Engineer: A methionine sits among the helices of this site on a YybH family protein from Micrococcales, with two aspartates close by.

The target is: MASRQRRREIKEHTPAARALADLIGATNTHDFDMVSPLLAPDVVYHFTDETVRGRAAAREYFERTWHTVRDEEYGIEDVEWLVSSEATAVASYRFVWRGIIDGLPRSGSGRATNVFVRAAENRWLLAHEHLSPEPGAT

The starting nanobody is: QVQLVESGGGLVQAGGSLRLSCAASGIIISDVVMAWYRQDPGKQRALVARITFDGGTKYDDSVKGRFTISRDNAKNTVHLQMNSLKPEDTAVYYCNALYLSTFEEYWGQGTQVTVSS

Folding the sequences together gives this model.
């Protein structure tokens, strides 16, 4: 009980929470040059359909996705900070997206875990993201 | 209250140099994407140069190799070093700050750069 309340109470004002908000905003620019500085150089993404490692592979995945999903809007809900330390923070959340694929409106959602690490100059960078589908979602 | 104050504009002969400065207050420049835009009469503002949190830069093709954007986080200032100036560089130059999390933008009042042939 107390540890779950503590995780919720510290969520929105930490440097890692700022980094997560910036990452979502950067994603919605559809410009990987805005996303790249928020990622660790050796970032690992486990997307639902592919694993990519490092900023170059992440760029290829994001740019392909933005080309396929036109006018994509990406958002997050129900953010819970599972770990919040001086060097590491871990968030769990529901992601949601919508956009246009082949001229038709499409949307989707799932679950995400993000690991943020503190780097030089107190910058917080995404080191790892793991996505899973919504349970029973269609 | 956020303020961005440009300085360093003026009149210069073709081939010359200018250094624009943008002093920021009410905002910490390491929290935002900083940029320089230009505006020609009757046109929309166009990106000239941009610098992100990690120092990564992007330039309009017309200024690559001649202009350099930089930031000084300790002094909370952003600069545009403009070398090998051409008459077509004549414009009002604006400092811009963008919060990625909210897409809030802030603009300076602009500084005139005039390049005579």
């Amino acid at each position: 009980m107390a540890s779950r309340q503590r995780r919720r109470e510290i969520k929105e004002h930490t440097p890692a929470a700022r980094a997560l908000a910036d990452l979502i905003g950067a994603t919605n620019t559809h410009d990987f040059d805005m996303v790249s500085p928020l990622l660790a150089p050796d970032v690992v993404y486990h997307f639902t359909d592919e694993t990519v490692r490092g900023r170059a592979a992440a760029r290829e995945y994001f740019e392909r996705t933005w080309h396929t999903v036109r006018d994509e809007e990406y958002g997050i809900e129900d953010v819970e900070w599972l770990v919040s330390s001086e060097a590491t923070a871990v968030a769990s959340y529901r992601f949601v997206w919508r956009g246009i694929i082949d001229g038709l409106p499409r949307s989707g959602s799932g679950r995400a875990t993000n690991v943020f690490v503190r780097a030089a100059e107190n910058r917080w960078l995404l080191a790892h993201e793991h996505l899973s589908p919504e349970p029973g979602a269609t | 209250q956020v303020q961005l104050v440009e300085s360093g504009g003026g009149l210069v002969q073709a081939g010359g140099s200018l250094r624009l400065s943008c002093a920021a207050s009410g905002i910490i420049i390491s929290d935002v994407v900083m940029a320089w835009y230009r505006q020609d009469p009757g046109k929309q503002r166009a990106l000239v140069a941009r610098i992100t949190f990690d120092g990564g830069t992007k330039y309009d093709d017309s200024v690559k190799g001649r202009f350099t954007i930089s930031r000084d986080n300790a002094k909370n200032t952003v600069h545009l070093q403009m070398n090998s100036l051409k008459p077509e560089d004549t414009a009002v130059y604006y400092c811009n700050a963008l919060y990625l999390s909210t897409f809030e933008e802030y603009w300076g009042q602009g500084t005139q750069v005039t390049v005579s042939s």

How do they meet?

Analyst: All structures are predicted, and each outcome comes from comparing modelled interfaces, with nothing measured. Numbering is sequential along each chain, not by an antibody scheme.

In the binder's CDR1, D31 makes a salt bridge and a backbone hydrogen bond with target R18, while V33 rests on that methionine, M34. In CDR2, R50 pairs with target D31 and D33 and lies against M34, F53 meets target L38, and D54 meets P37. In CDR3, L100, S101 and F103 cover the target from A21 to T29.

Engineer: What does V33M+F53L+K58R do, across the binder's CDR1 and CDR2?

Analyst: The model finds it far less likely to bind. V33 and F53 had touched target M34 and L38, and K58 had grazed target D31 and D33. No reliable pose emerges, and no single mutation can be blamed.

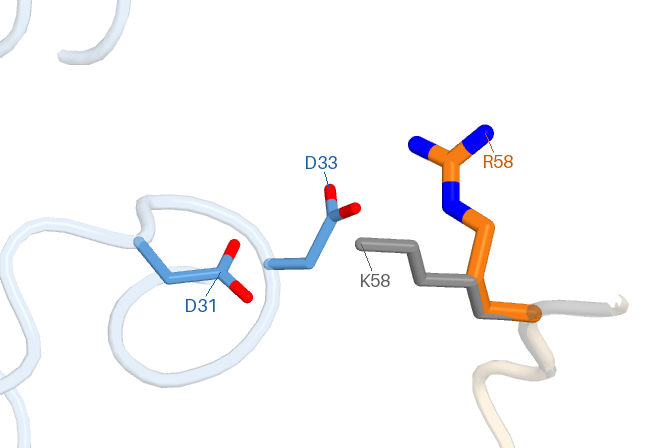
K58R overlaid on the earlier pose near target D31 and D33, with the old side chain gray, the new orange and target residues blue. The close-ups each come from a single predicted structure, whose polar contacts are dashed; the description keeps to bonds found in a majority of the models.

Engineer: And F53D alone, in CDR2?

Analyst: Binding is predicted to be far less likely, and the placement is uncertain. The ring had rested on target L38, and a carboxylate probably suits that hydrophobic neighbor poorly.

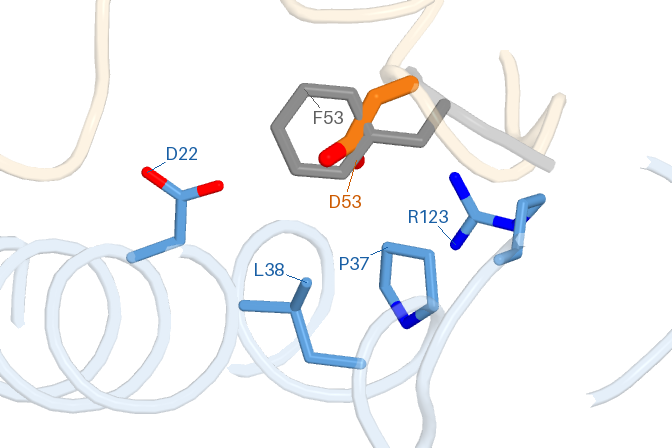
F53D overlaid on the earlier pose near target D22, P37, L38 and R123.

Engineer: What about K58Y, further along CDR2?

Analyst: It is less likely to bind, by the model. Tyrosine makes no lasting contact, whereas lysine had brushed target D31 and D33. Its positive charge may help near that acidic pair.

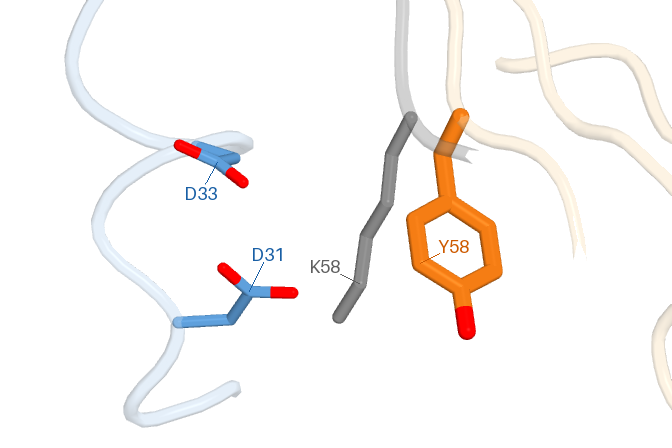
K58Y beside target D31 and D33.

Engineer: How does F53L+S101G+F103N fare, spanning CDR2 and CDR3?

Analyst: The model makes it more likely to bind, so it becomes the running best. G101 trades serine's contact with target A21 for a backbone hydrogen bond to D22, which binder L100 now also touches. L53 only skims target D22 and L38, and N103 gives up the ring's contacts with G25, N28 and T29. Glycine may let the loop settle closer, but its contribution isn't isolated.

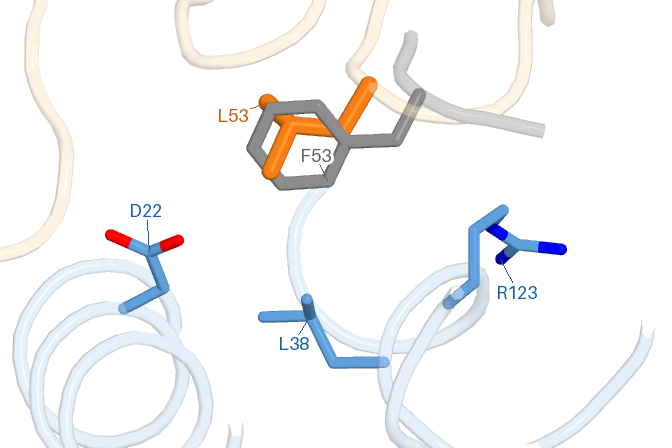
F53L near target D22, L38 and R123.

Engineer: On that design, what comes of Y99D+E105K in CDR3?

Analyst: Predicted binding becomes more likely, and both mutations carry forward. Neither original residue held a steady contact. D99 now forms a salt bridge with target R18, perhaps outweighing repulsion from nearby D22. K105 has no stable partner, though an indirect effect remains possible.

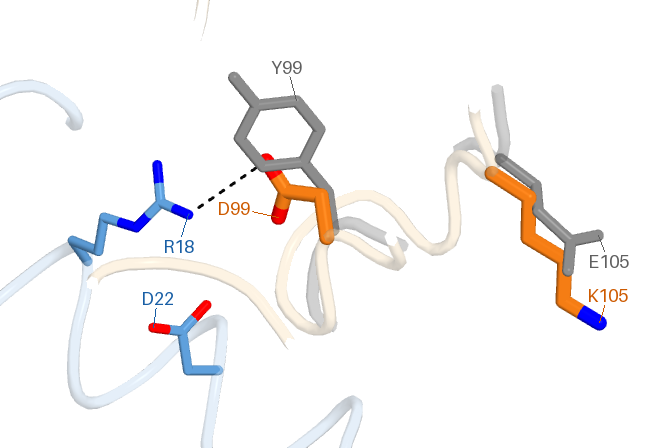
Y99D+E105K with target R18 and D22.

Engineer: And L100F, next door?

Analyst: Far less likely to bind, according to the model. Leucine lay against target D22 and A26, and phenylalanine adds G25, T29 and M34. More contact doesn't explain the loss, though the ring may crowd the loop.

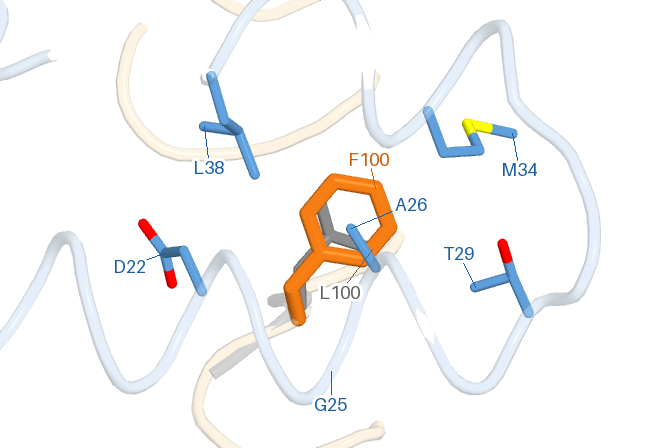
L100F among target D22, G25, A26, T29 and M34.

Engineer: What about D31Y+D54L, in the binder's CDR1 and CDR2?

Analyst: The model rates binding far less likely and cannot place the nanobody with confidence. These aspartates had supplied a backbone hydrogen bond to target R18 and contact with P37. Either replacement could be responsible.

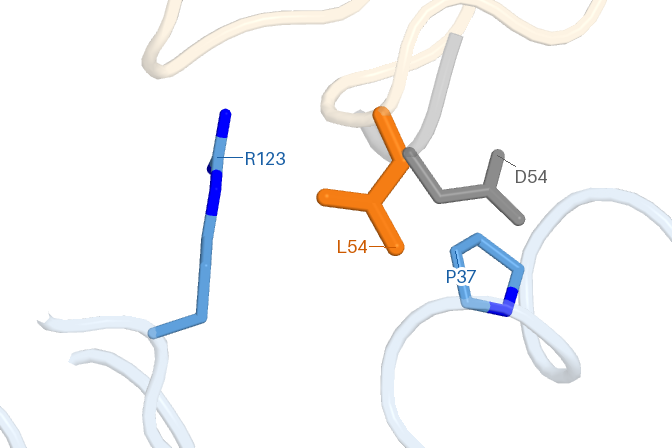
D54L near target P37 and R123.

Engineer: What does L98H do in CDR3?

Analyst: It is about as likely to bind in the prediction, and isn't kept. Leucine had no persistent contact and histidine merely grazes target T29, suggesting a peripheral position.

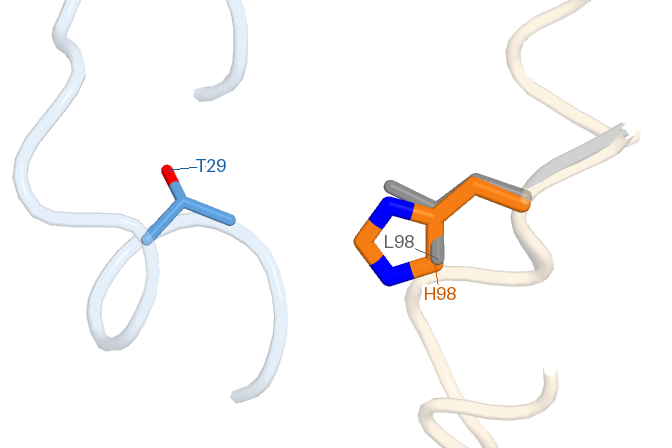
L98H beside target T29.

Engineer: And G101N, in the same loop?

Analyst: By the model, binding is much less likely. Asparagine leans on target R18, but the backbone hydrogen bond to D22 disappears. A new salt bridge from binder K58 to target D33 apparently cannot compensate.

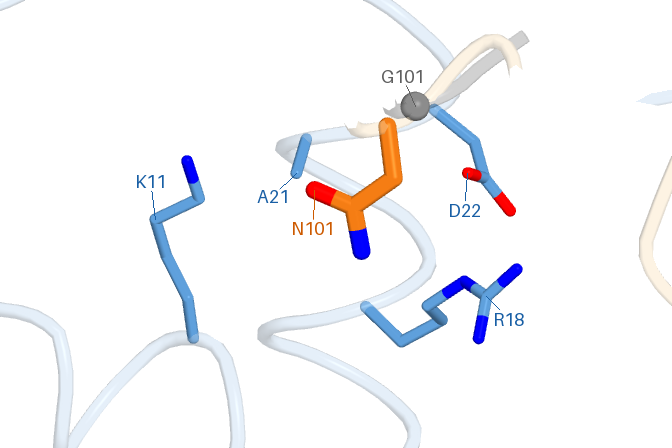
G101N with target K11, R18, A21 and D22.

Engineer: How about R50N+T52G+L100F, across CDR2 and CDR3?

Analyst: It comes out far less likely to bind, with no dependable modelled pose. It removes the arginine that paired with target D31 and D33, and a threonine that skimmed D33, M34 and P37. L100F already hurts alone, so the other mutations' cost is unknown.

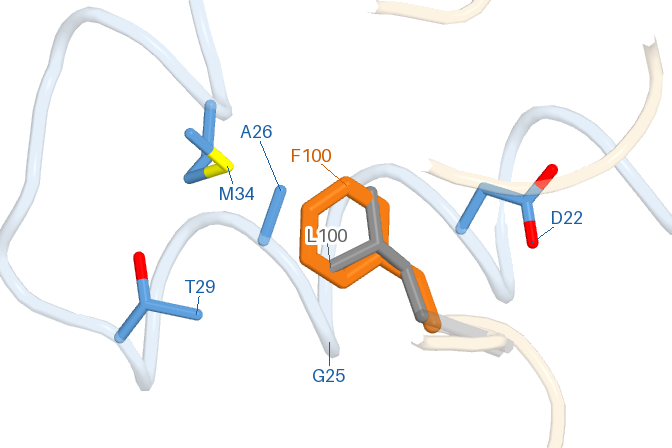
L100F near target D22, G25, A26, T29 and M34.

Engineer: And D54K+G101P, in those same loops?

Analyst: Much less likely to bind, says the model, and the pose is unresolved. Lysine reverses the charge beside target P37. Proline restricts the backbone and lacks an amide hydrogen, which could disrupt glycine's bond to target D22.

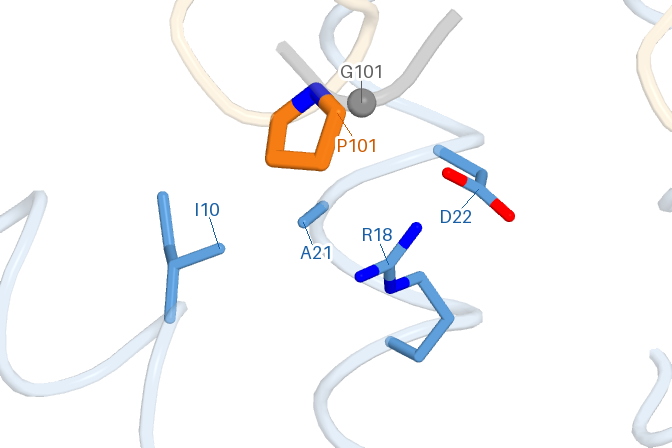
G101P near target I10, R18, A21 and D22.

Engineer: What happens with S30T+G101D, in CDR1 and CDR3?

Analyst: The predicted chance of binding falls steeply, leaving no trustworthy placement. S30 and G101 had made backbone hydrogen bonds to target R123 and D22, respectively. The new aspartate may repel D22, though threonine could also contribute.

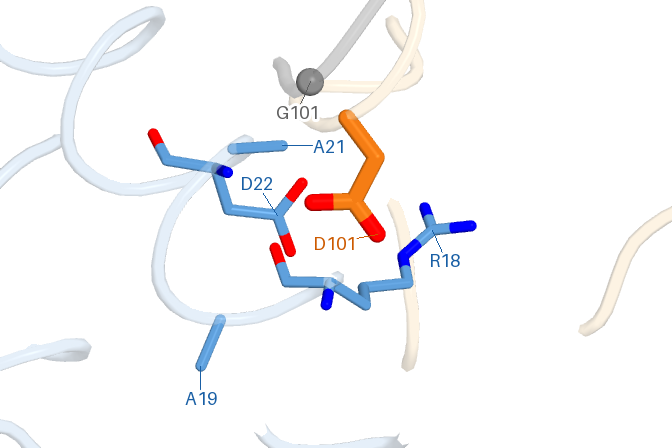
G101D overlaid on the earlier pose near target R18, A19, A21 and D22.

Engineer: And D31K+V33M+L100S, also in the binder's CDR1 and CDR3?

Analyst: The model judges it far less likely to bind and finds no convincing arrangement. Lysine brings positive charge toward target R18, methionine adds length against M34, and serine removes leucine's bulk from D22 and A26. Each is a plausible cost.

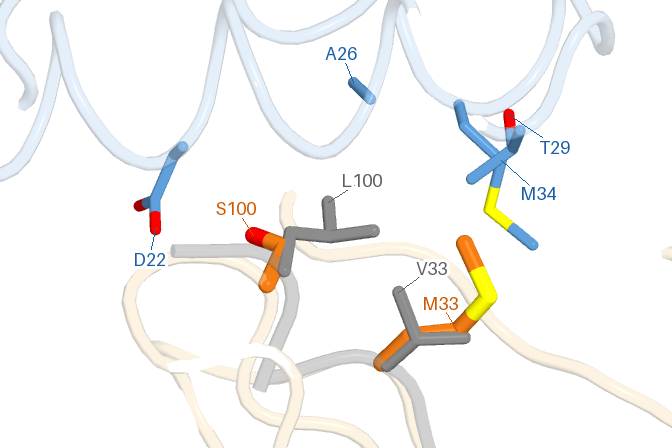
L100S+V33M overlaid on the earlier pose near target D22, A26, T29 and M34.

Engineer: What about D31W+T52K+L53F, in its CDR1 and CDR2?

Analyst: Binding is again far less likely in the model, with no settled pose. In the running best, these positions hydrogen-bond to target R18, skim the area around P37 and rest on R123, respectively. All three side chains grow, so crowding is possible.

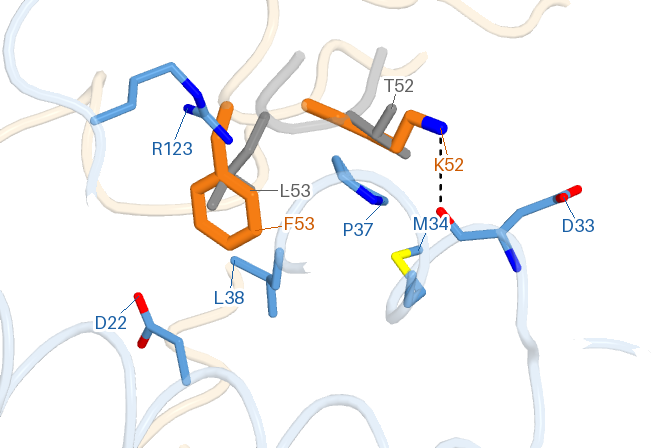
L53F+T52K near target D22, D33, M34, P37, L38 and R123.

Engineer: How does L100K+G101N do in CDR3?

Analyst: It is predicted to be far less likely to bind, and its position is unclear. A charge replaces the leucine lying on target D22 and A26, but G101N alone is damaging enough that lysine's share is uncertain.

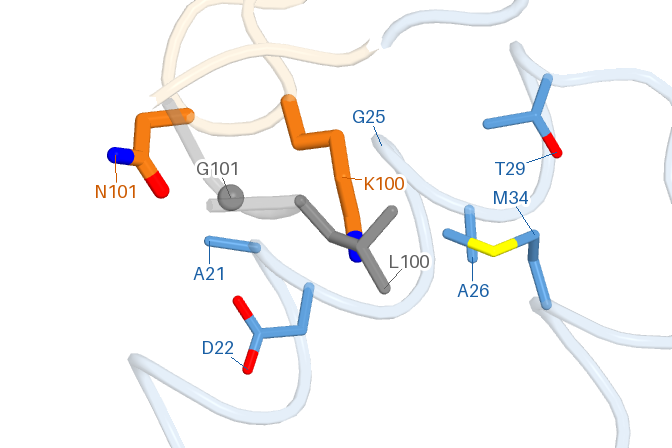
L100K+G101N near target A21, D22, G25 and A26.

Engineer: And G101M by itself?

Analyst: The model considers it much less likely to bind. Methionine keeps the backbone hydrogen bond to target D22 and adds contact with R18 and A21, so contacts don't explain it. Taken with G101N, this suggests the loop needs glycine's small size or backbone freedom.

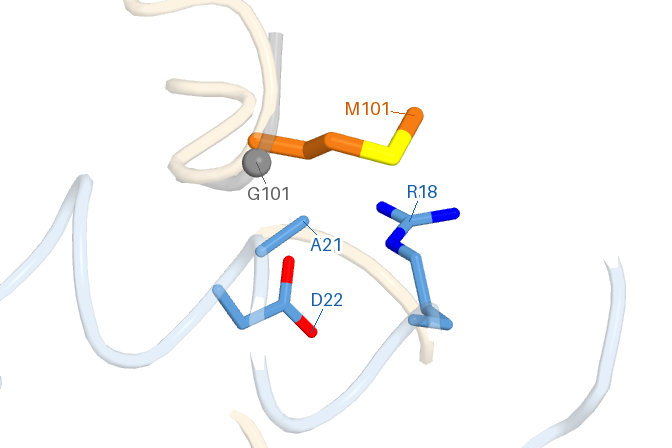
G101M beside target R18, A21 and D22.

Engineer: What does T52V do in CDR2?

Analyst: It is more likely to bind, by the model, and becomes the running best. Threonine only brushed target D33, M34 and P37, while valine sits against P37. Swapping a hydroxyl for a methyl probably suits proline's nonpolar ring while adding little bulk.

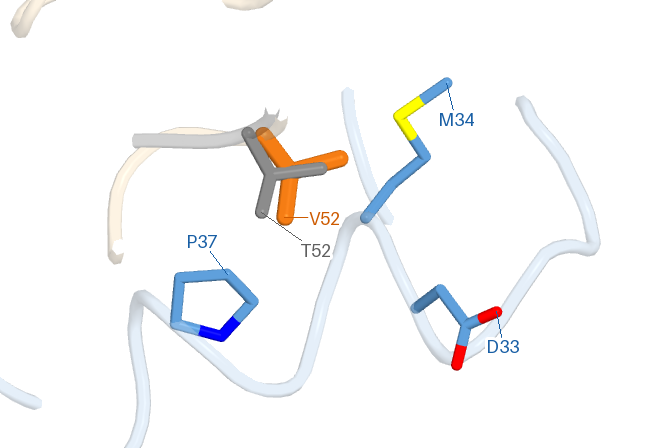
T52V with target D33, M34 and P37.

Engineer: Which design is best overall?

Analyst: The one carrying T52V+F53L+Y99D+S101G+F103N+E105K. The model is confident of its interface and finds it far more likely to bind than the start.

Its sequence is: QVQLVESGGGLVQAGGSLRLSCAASGIIISDVVMAWYRQDPGKQRALVARIVLDGGTKYDDSVKGRFTISRDNAKNTVHLQMNSLKPEDTAVYYCNALDLGTNEKYWGQGTQVTVSS

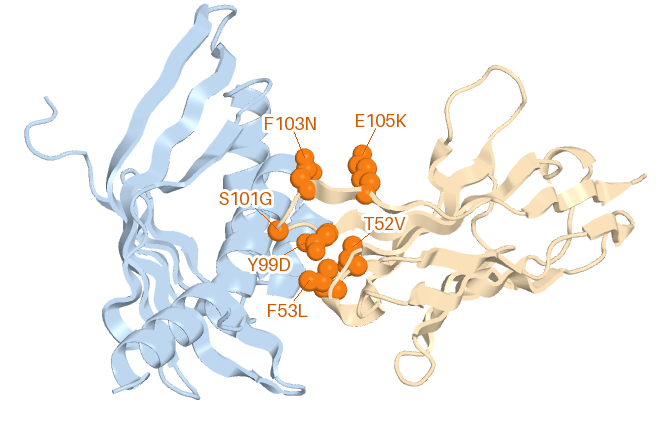
The final complex, with the target pale blue, the binder pale orange and side chains that differ from the start as orange spheres.

Engineer: What does this target want from a binder?

Analyst: The predictions favor complementary charges around compact nonpolar contacts. Binder R50 pairs with target D31 and D33, with binder K58 nearby. Target R18 takes a salt bridge from binder D99 and a backbone hydrogen bond from binder D31. Binder V33 covers target M34, binder V52 and D54 meet target P37, and binder L100 lies on target D22 and A26. Glycine is preferred at binder position 101, where the backbone bonds to target D22.

On the binder, they disfavor aspartate at 53, tyrosine at 58, phenylalanine at 100 and every replacement of G101 tried, though some appear only in combinations. Touching more of this target does not by itself improve predicted binding.